# Redesigning a minibinder for a Butyrivibrio protein

The target is an IrrE N-terminal-like domain-containing protein from Butyrivibrio.

Target sequence: MRKQEIVDFANGLRNTYHTNDPFELAKIWGIRIIERNHGFKGFKAQAVKFRGYAPYIAINSNYTEASKKILCAHELGHIFLHDETLNYFADIGGKINMQSEYEANLFVLALLEDQARLKVDMTEIPPYLLQNIVEQSIELKK

Starting binder: NAAEKRRLRARFREGMARMQELEAKRDDLGYEYEELRKSGDDSPETIAKKQAIMQEFERLVNQFIDVMMELYDLKYLLSQ

This is the structural model for those sequences.
């Protein structure tokens, strides 16, 4: 099933490259991280693809380091899972693909949490609860 | 207020047009870079041209990010 494939993929990345750090994984895959200090909270992070070039991830650096890790992992999930359907114009236009967001959030949890420590099957976490878990961890710098 | 929202929507349309313009410029540079890559020419002149194109890509990437960040801000403000 697609959910389990996402969890297995995240575990495979961690096991193959010996890291769960999304910034390190981005470097390994040639995905550039571009941070911008942006004082307004409208922008958090966005994976961007130019035709013929590796994607990059733009991140608002006015979030805490812990939050930037989560934001980076979320956008990395889109790059790994949704490359053919990645469409930042559609996101800016106000349409949110709920399934793609669920899958990116599942990737975040699978990558950053140790499955052996987690007492619940992550694929059974309801989408709204998964979204809340990820979003509650995002904080702006003071 | 309706007047402020009209101004924000106008800025949003301008930003969307700017992103399309930046995408077109990127496509033009990509074509040029690919022609140099396919040539197989390792001369210092060709290496310098490839480097200059990569510097222009960097400039376009930064401009694209600036516009994108403004568009997300405008979308947030319009949702209030």
């Amino acid at each position: 099933m697609r959910k389990q494939e996402i969890v297995d993929f995240a575990n495979g990345l961690r096991n193959t490259y010996h890291t769960n750090d999304p910034f390190e994984l981005a470097k390994i895959w040639g995905i550039r991280i571009i941070e911008r200090n942006h004082g307004f909270k409208g922008f958090k992070a966005q994976a961007v693809k130019f035709r013929g070039y590796a994607p990059y991830i733009a991140i608002n650096s006015n979030y805490t380091e812990a939050s930037k890790k989560i934001l980076c992992a979320h956008e990395l999930g889109h790059i790994f899972l949704h490359d053919e359907t990645l469409n930042y114009f559609a996101d800016i236009g106000g349409k949110i693909n709920m399934q793609s967001e669920y899958e990116a959030n599942l990737f975040v949890l699978a990558l950053l949490e140790d499955q052996a420590r987690l007492k619940v099957d992550m694929t059974e976490i309801p989408p709204y609860l998964l979204q809340n878990i990820v979003e509650q961890s995002i904080e702006l710098k003071k | 207020n309706a007047a402020e929202k009209r101004r924000l929507r106008a800025r949003f349309r301008e930003g969307m047009a700017r992103m399309q313009e930046l995408e077109a410029k990127r496509d033009d540079l990509g074509y040029e870079y690919e022609e140099l890559r396919k040539s197989g020419d390792d001369s210092p002149e060709t290496i310098a041209k490839k480097q200059a194109i990569m510097q222009e890509f960097e400039r376009l990437v930064n401009q694209f990010i600036d516009v994108m960040m403004e568009l997300y801000d405008l979308k947030y403000l319009l949702s209030q």

Every structure and effect described here is a computed prediction, not a measurement.

## G30Y

G30, in the binder's first helix, only grazes target Y53. Is the G30Y variant predicted to bind more strongly?

Yes, it appears to, and it becomes the current lead. Y30 rests against target R51 and G52. Glycine has no side chain, so the ring probably helps by covering a stretch of loop that was out of reach.

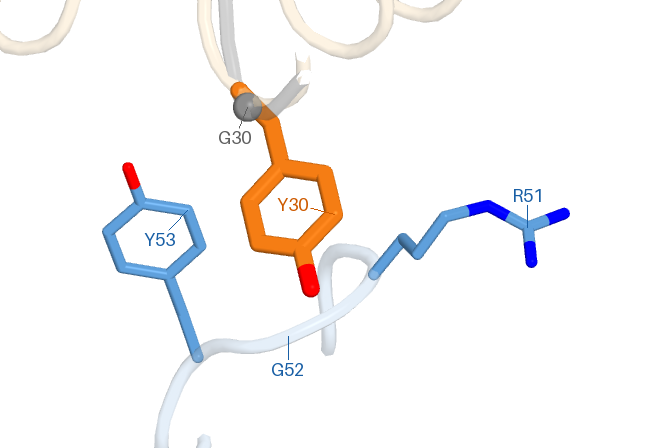
G30Y, with the old residue in gray, the new one in orange, and target R51, G52 and Y53 in blue. Dashes in these pictures mark polar contacts in a single prediction; a bond that most other predictions lack is treated as absent in the text.

## Y33R + N62H + M69I

Binder Y33, in helix 1, has no lasting target contact. In helix 2, N62 hydrogen-bonds to target R36, and M69 lies against target R36, H38 and F43. Should Y33R + N62H + M69I go into affinity maturation?

Yes; the trio boosts predicted binding and joins the lead. R33 reaches target Y53, H62 keeps the hydrogen bond while adding target I34, and I69 retains methionine's partners. The extra packing may explain the gain, but no single substitution can take the credit.

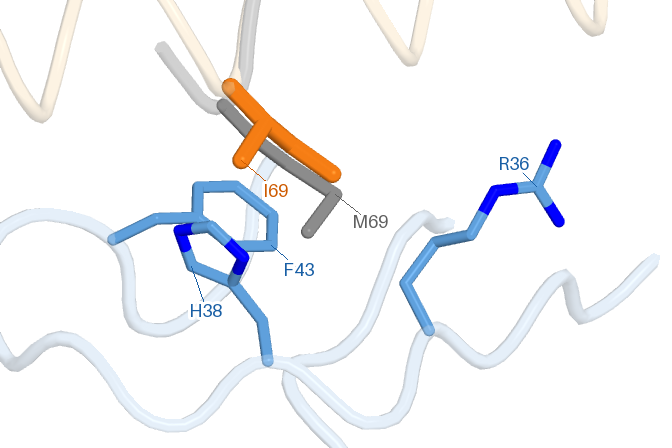
M69I beside target R36, H38 and F43.

## Y30Q

Binder Y30 covers target R51 and G52. Does Y30Q count as a gain-of-binding variant?

No, it is predicted to lose binding, so tyrosine stays. Q30 contacts target Y53 instead, and binder Y31 loses a hydrogen bond to target R51. A flexible amide likely supports this loop less well than a broad ring.

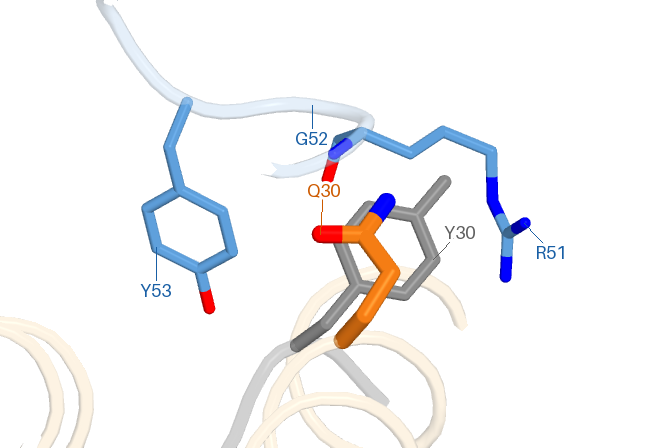
Y30Q with target R51, G52 and Y53.

## E58Q

In helix 2, E58 forms a salt bridge with target R32 and a hydrogen bond with target Y56. How does E58Q compare with the current lead?

Its modelled binding is weaker, and it is set aside. Q58 only brushes those two residues. Glutamine keeps glutamate's bulk without its charge, so it may occupy the space while giving little back.

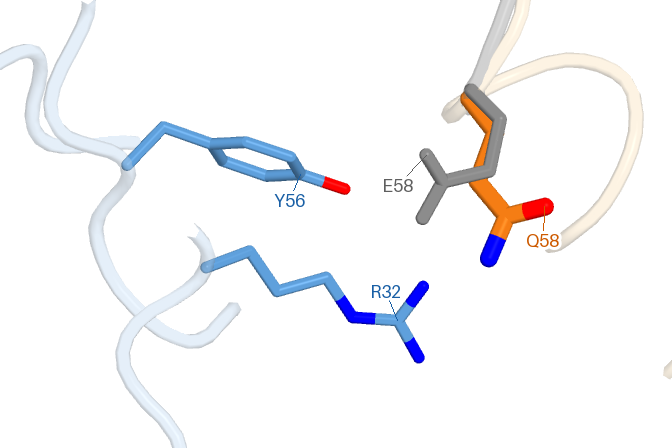
E58Q near target R32 and Y56.

## D73N

D73, late in helix 2, hydrogen-bonds to target H38 and sits against target H38 and F40. Is D73N predicted to strengthen binding?

Yes, and the substitution is carried forward. N73 hydrogen-bonds to the backbone of target H38 and F40 and nestles against target G39 and F40. Unlike aspartate, asparagine can both donate and accept hydrogen bonds, which plausibly suits this loop's backbone.

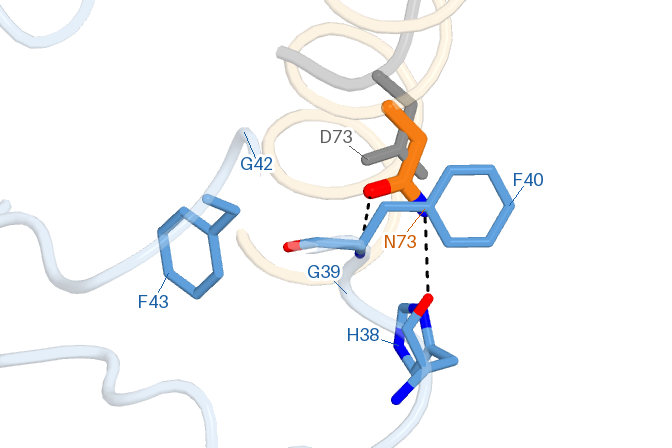
D73N alongside target H38, G39, F40, G42 and F43.

## I69V + N73T + K75R

Binder I69 touches target R36, H38 and F43, while N73 bonds to the adjoining loop. Binder K75 bonds to the backbone of target D91 and leans on target I92. Should I69V + N73T + K75R go forward?

No; predicted binding falls sharply. V69 loses target R36, and T73 trades two backbone partners for target G39, although R75 adds a backbone bond to target I92. A looser hold around target H38 is a likely cause, but the three effects cannot be separated.

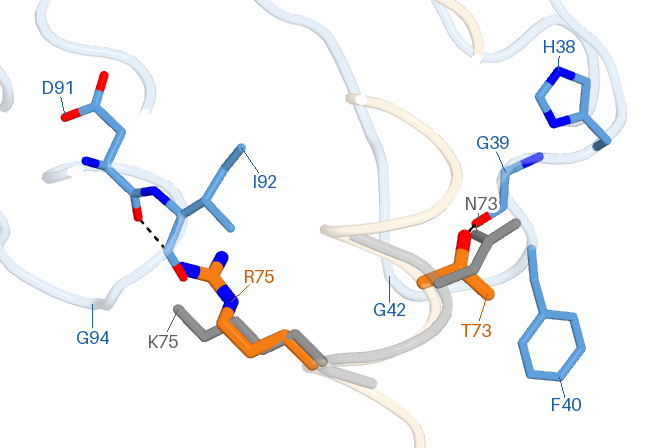
K75R and N73T with target residues including H38, G39, F40, D91 and I92.

## F64Y

F64, midway along helix 2, meets target V48, F50 and Y88. Is F64Y a gain-of-binding variant?

No, the computed effect is neutral, and F64 stays. Y64 keeps target V48 and F50 and exchanges target Y88 for F89. Binder M68 also picks up target F89, while binder M16 loses it. Either ring seems able to cover this hydrophobic patch.

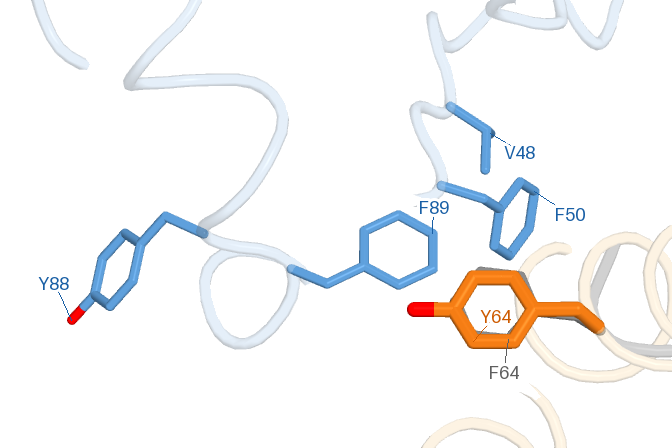
F64Y among target V48, F50, Y88 and F89.

## R26I + Q55R + E58A

R26 in helix 1 lies on target F50. In helix 2, Q55 has no steady partner and E58 pairs with target R32. How does R26I + Q55R + E58A bind relative to the current lead?

It is predicted to bind more tightly and takes over as lead. I26 stays on target F50, R55 remains unengaged, and A58 gives up the salt bridge. Elsewhere, binder D27 gains a salt bridge to target R51, and binder I65 meets target Y56.

Isoleucine may suit the aromatic target F50 better than arginine does, though its contribution is not isolated. The bridge to target R32 is evidently dispensable in this combination.

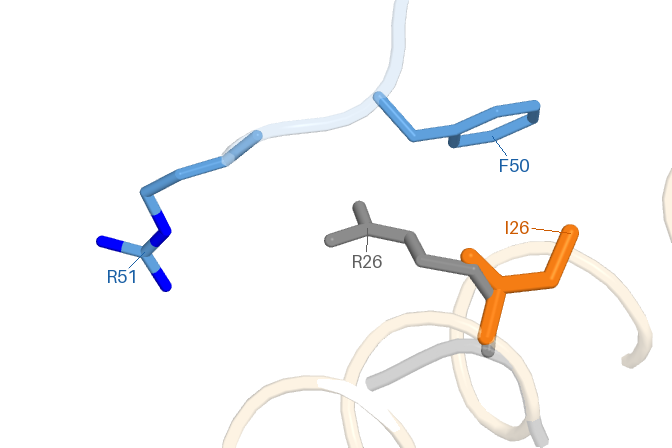
R26I next to target F50 and R51.

## I53L

Binder I53, in helix 2, just skims target Y53. Is I53L expected to bind more strongly?

No, it appears comparable, and the lead is unchanged. L53 has no persistent target contact, so exchanging similar side chains at this fringe probably matters little.

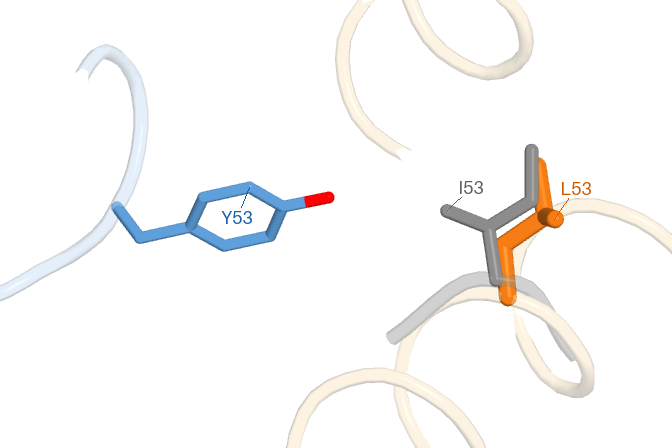
Binder substitution I53L near target Y53.

## F12W

F12, early in helix 1, rests on target I92. Does F12W belong in affinity maturation?

It is optional; predicted binding seems unaffected, and F12 is retained. W12 touches the same residue, and its larger ring finds no additional partner.

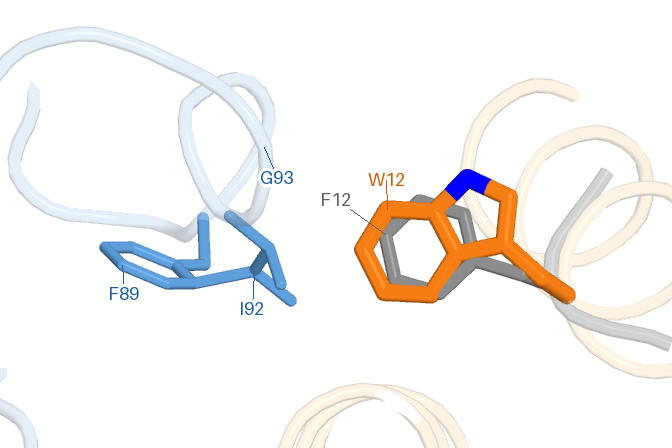
F12W with target F89, I92 and G93.

## E23I + D27E + Y72L

In helix 1, E23 grazes target F50 and Y88, and D27 pairs with target R51. In helix 2, Y72 fits against target G42, F43 and I92 and hydrogen-bonds to target Q46. Is E23I + D27E + Y72L a gain-of-binding variant?

No, it shows a large predicted loss and is dropped. I23 finds target F89, but E27 loses the salt bridge and L72 keeps only target I92. Binder D66 also lets go of target H38. Leucine lacks tyrosine's reach and hydroxyl, making it a plausible but unproven culprit.

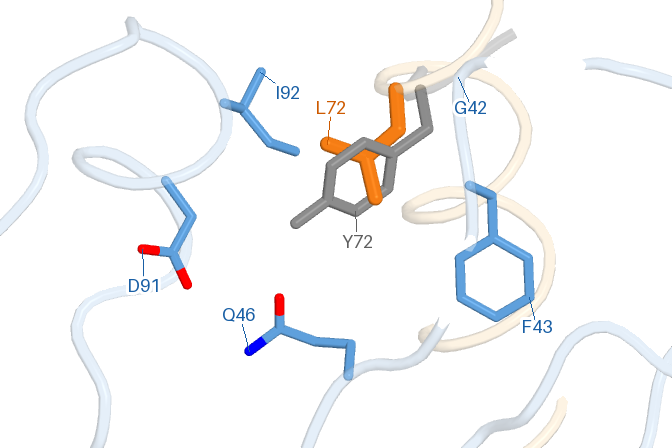
Y72L amid target G42, F43, Q46, D91 and I92.

## F57V

F57, in helix 2, contacts target F50, Y53 and Y56. How does F57V compare with the current lead?

Modelled binding is about the same, so F57 remains. V57 keeps only target Y53. New packing elsewhere, including binder E23 on target F50 and binder Y31 on target R51, may offset the missing ring.

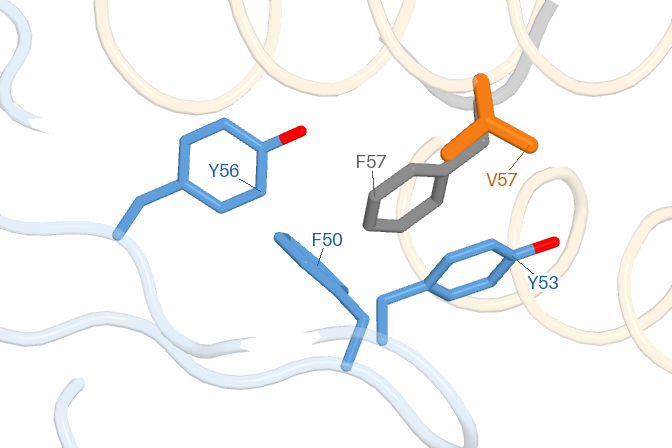
F57V beside target F50, Y53 and Y56.

## K75S

In the current lead, K75 lies against target I92 and bonds to its backbone. Is K75S predicted to bind more strongly?

No, it appears comparable and is not adopted. S75 scarcely reaches target I92, while binder F64 regains target Y88. The lysine's contacts seem to be expendable here.

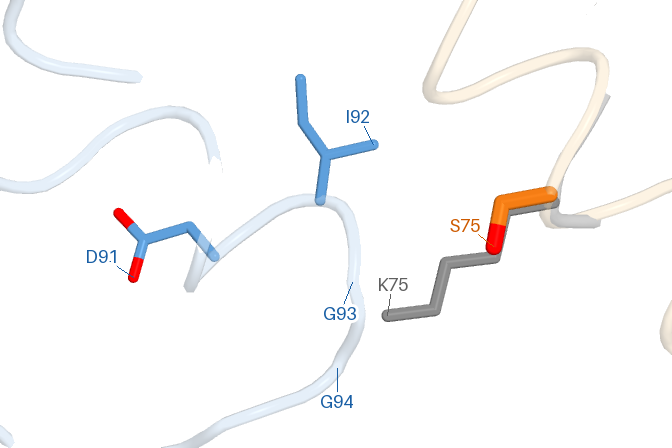
K75S by target D91, I92, G93 and G94.

## L29V + Y30Q + L71M

Binder L29 brushes target Y53, binder Y30 covers target R51 and G52, and binder L71 touches target I92. Should L29V + Y30Q + L71M advance?

No; it is predicted to undermine binding. V29 and M71 keep their predecessors' partners, while Q30 shifts to target Y53 and hydrogen-bonds there. Binder D27 and Y31 both lose their bonds to target R51. Since Y30Q alone also hurts an earlier lead, it is the likeliest cause.

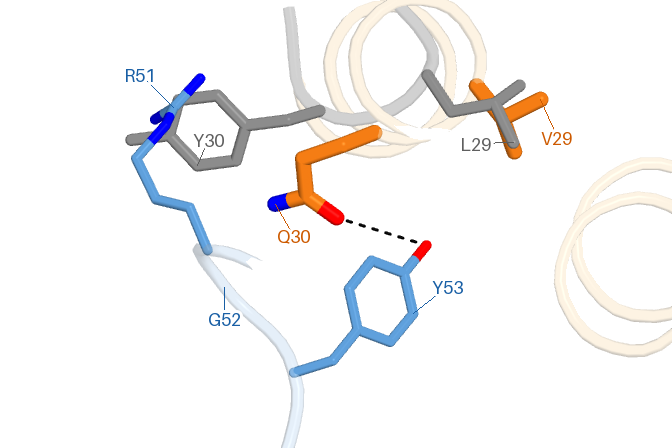
Y30Q and L29V with target R51, G52 and Y53.

## D27E

Binder D27 forms a salt bridge with target R51. Is D27E alone a gain-of-binding variant?

No, its predicted effect is neutral, and D27 stays. E27 preserves the bridge, suggesting that either acid can reach. The large loss with E23I + D27E + Y72L therefore probably stems from the other substitutions or from the combination.

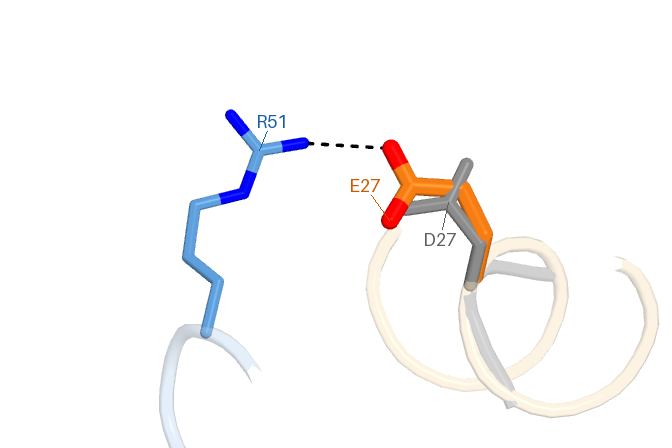
D27E beside target R51.

## F12Y + I53W + K75S

Binder F12 and K75 both contact target I92, and binder I53 skims target Y53. How does F12Y + I53W + K75S fare against the current lead?

It is predicted to bind far more weakly and is discarded. Y12 still touches target I92, and S75 bonds to that residue's backbone. W53 settles on target Y53, but binder M54, F57 and I65 lose contact with target Y53, F50 and Y56, respectively. K75S is neutral alone, so crowding by tryptophan is plausible, although the hydroxyl on Y12 or a combined effect could also matter.

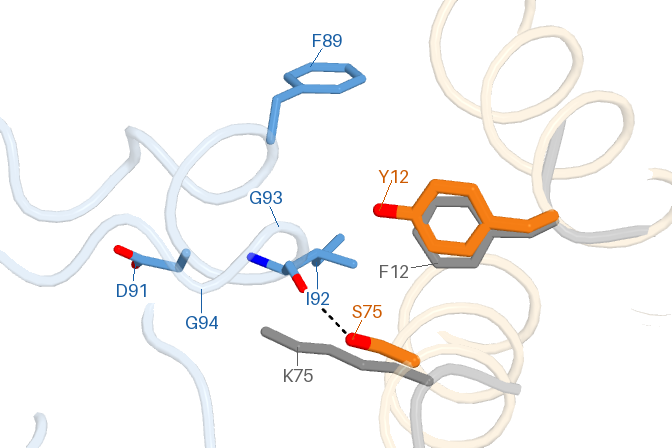
F12Y and K75S with target F89, D91, I92, G93 and G94.

## F57I

Binder F57 spans target F50, Y53 and Y56. Is F57I predicted to strengthen binding?

No, it appears comparable, and the lead stands. I57 only grazes target Y56, and binder D27 and Y31 lose their bonds to target R51. Helix 1 gains packing on target F50, Y88 and F89, but the contacts do not clearly explain the even result.

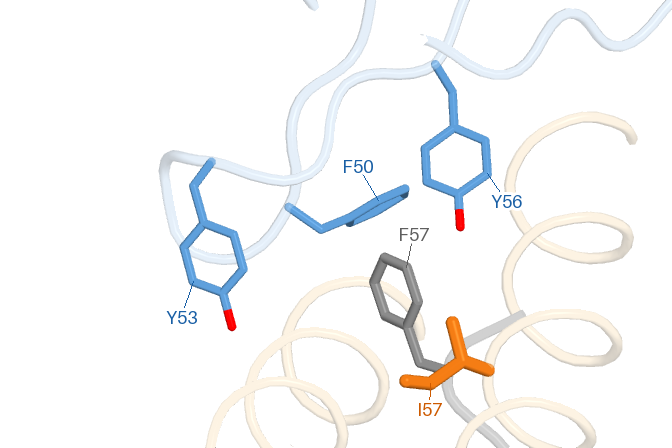
F57I near target F50, Y53 and Y56.

## What this target wants from a binder

The best design carries R26I + G30Y + Y33R + Q55R + E58A + N62H + M69I + D73N, and its predicted binding is far stronger than the starting binder's.

Final sequence: NAAEKRRLRARFREGMARMQELEAKIDDLYYEREELRKSGDDSPETIAKKQAIMREFARLVHQFIDVMIELYNLKYLLSQ

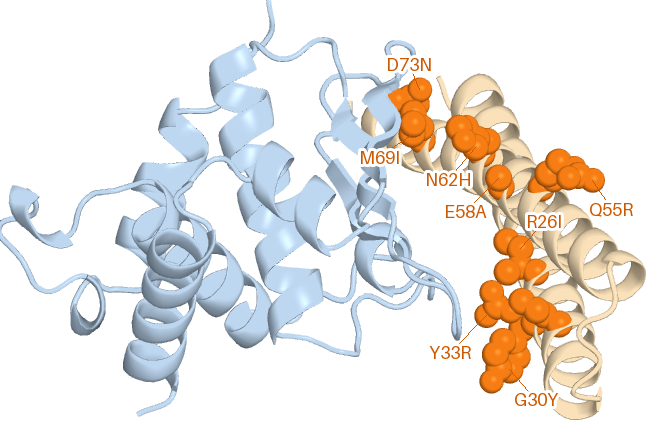
The final complex, with the target in pale blue, the binder in pale orange and the substituted side chains as orange spheres.

The predictions favor a hydrophobic face on helix 2, where V61, F64, I65, M68 and I69 cover target I34, F43, V48, F50 and Y56. Beside it, binder H62 and D66 bond to target R36, binder Y72 bridges target F43, Q46 and I92, and binder F12 and L71 add nonpolar contact with target I92.

The clearest individual preferences lie at the target's loops: tyrosine at binder position 30, against target R51 and G52, and asparagine at binder position 73, bonding to the backbone of target H38 and F40. Binder I26, R33, H62 and I69 are favored only as parts of combinations. Taken singly, binder position 27 accepts either acid, 12 accepts tryptophan, 64 accepts tyrosine, and 57 and 75 tolerate smaller side chains.

The predictions argue against glutamine at binder positions 30 and 58. They most strongly disfavor combinations that shrink binder I69 and N73, remove the ring of Y72, or enlarge I53 and F12 together, though none of those losses can be pinned on one substitution.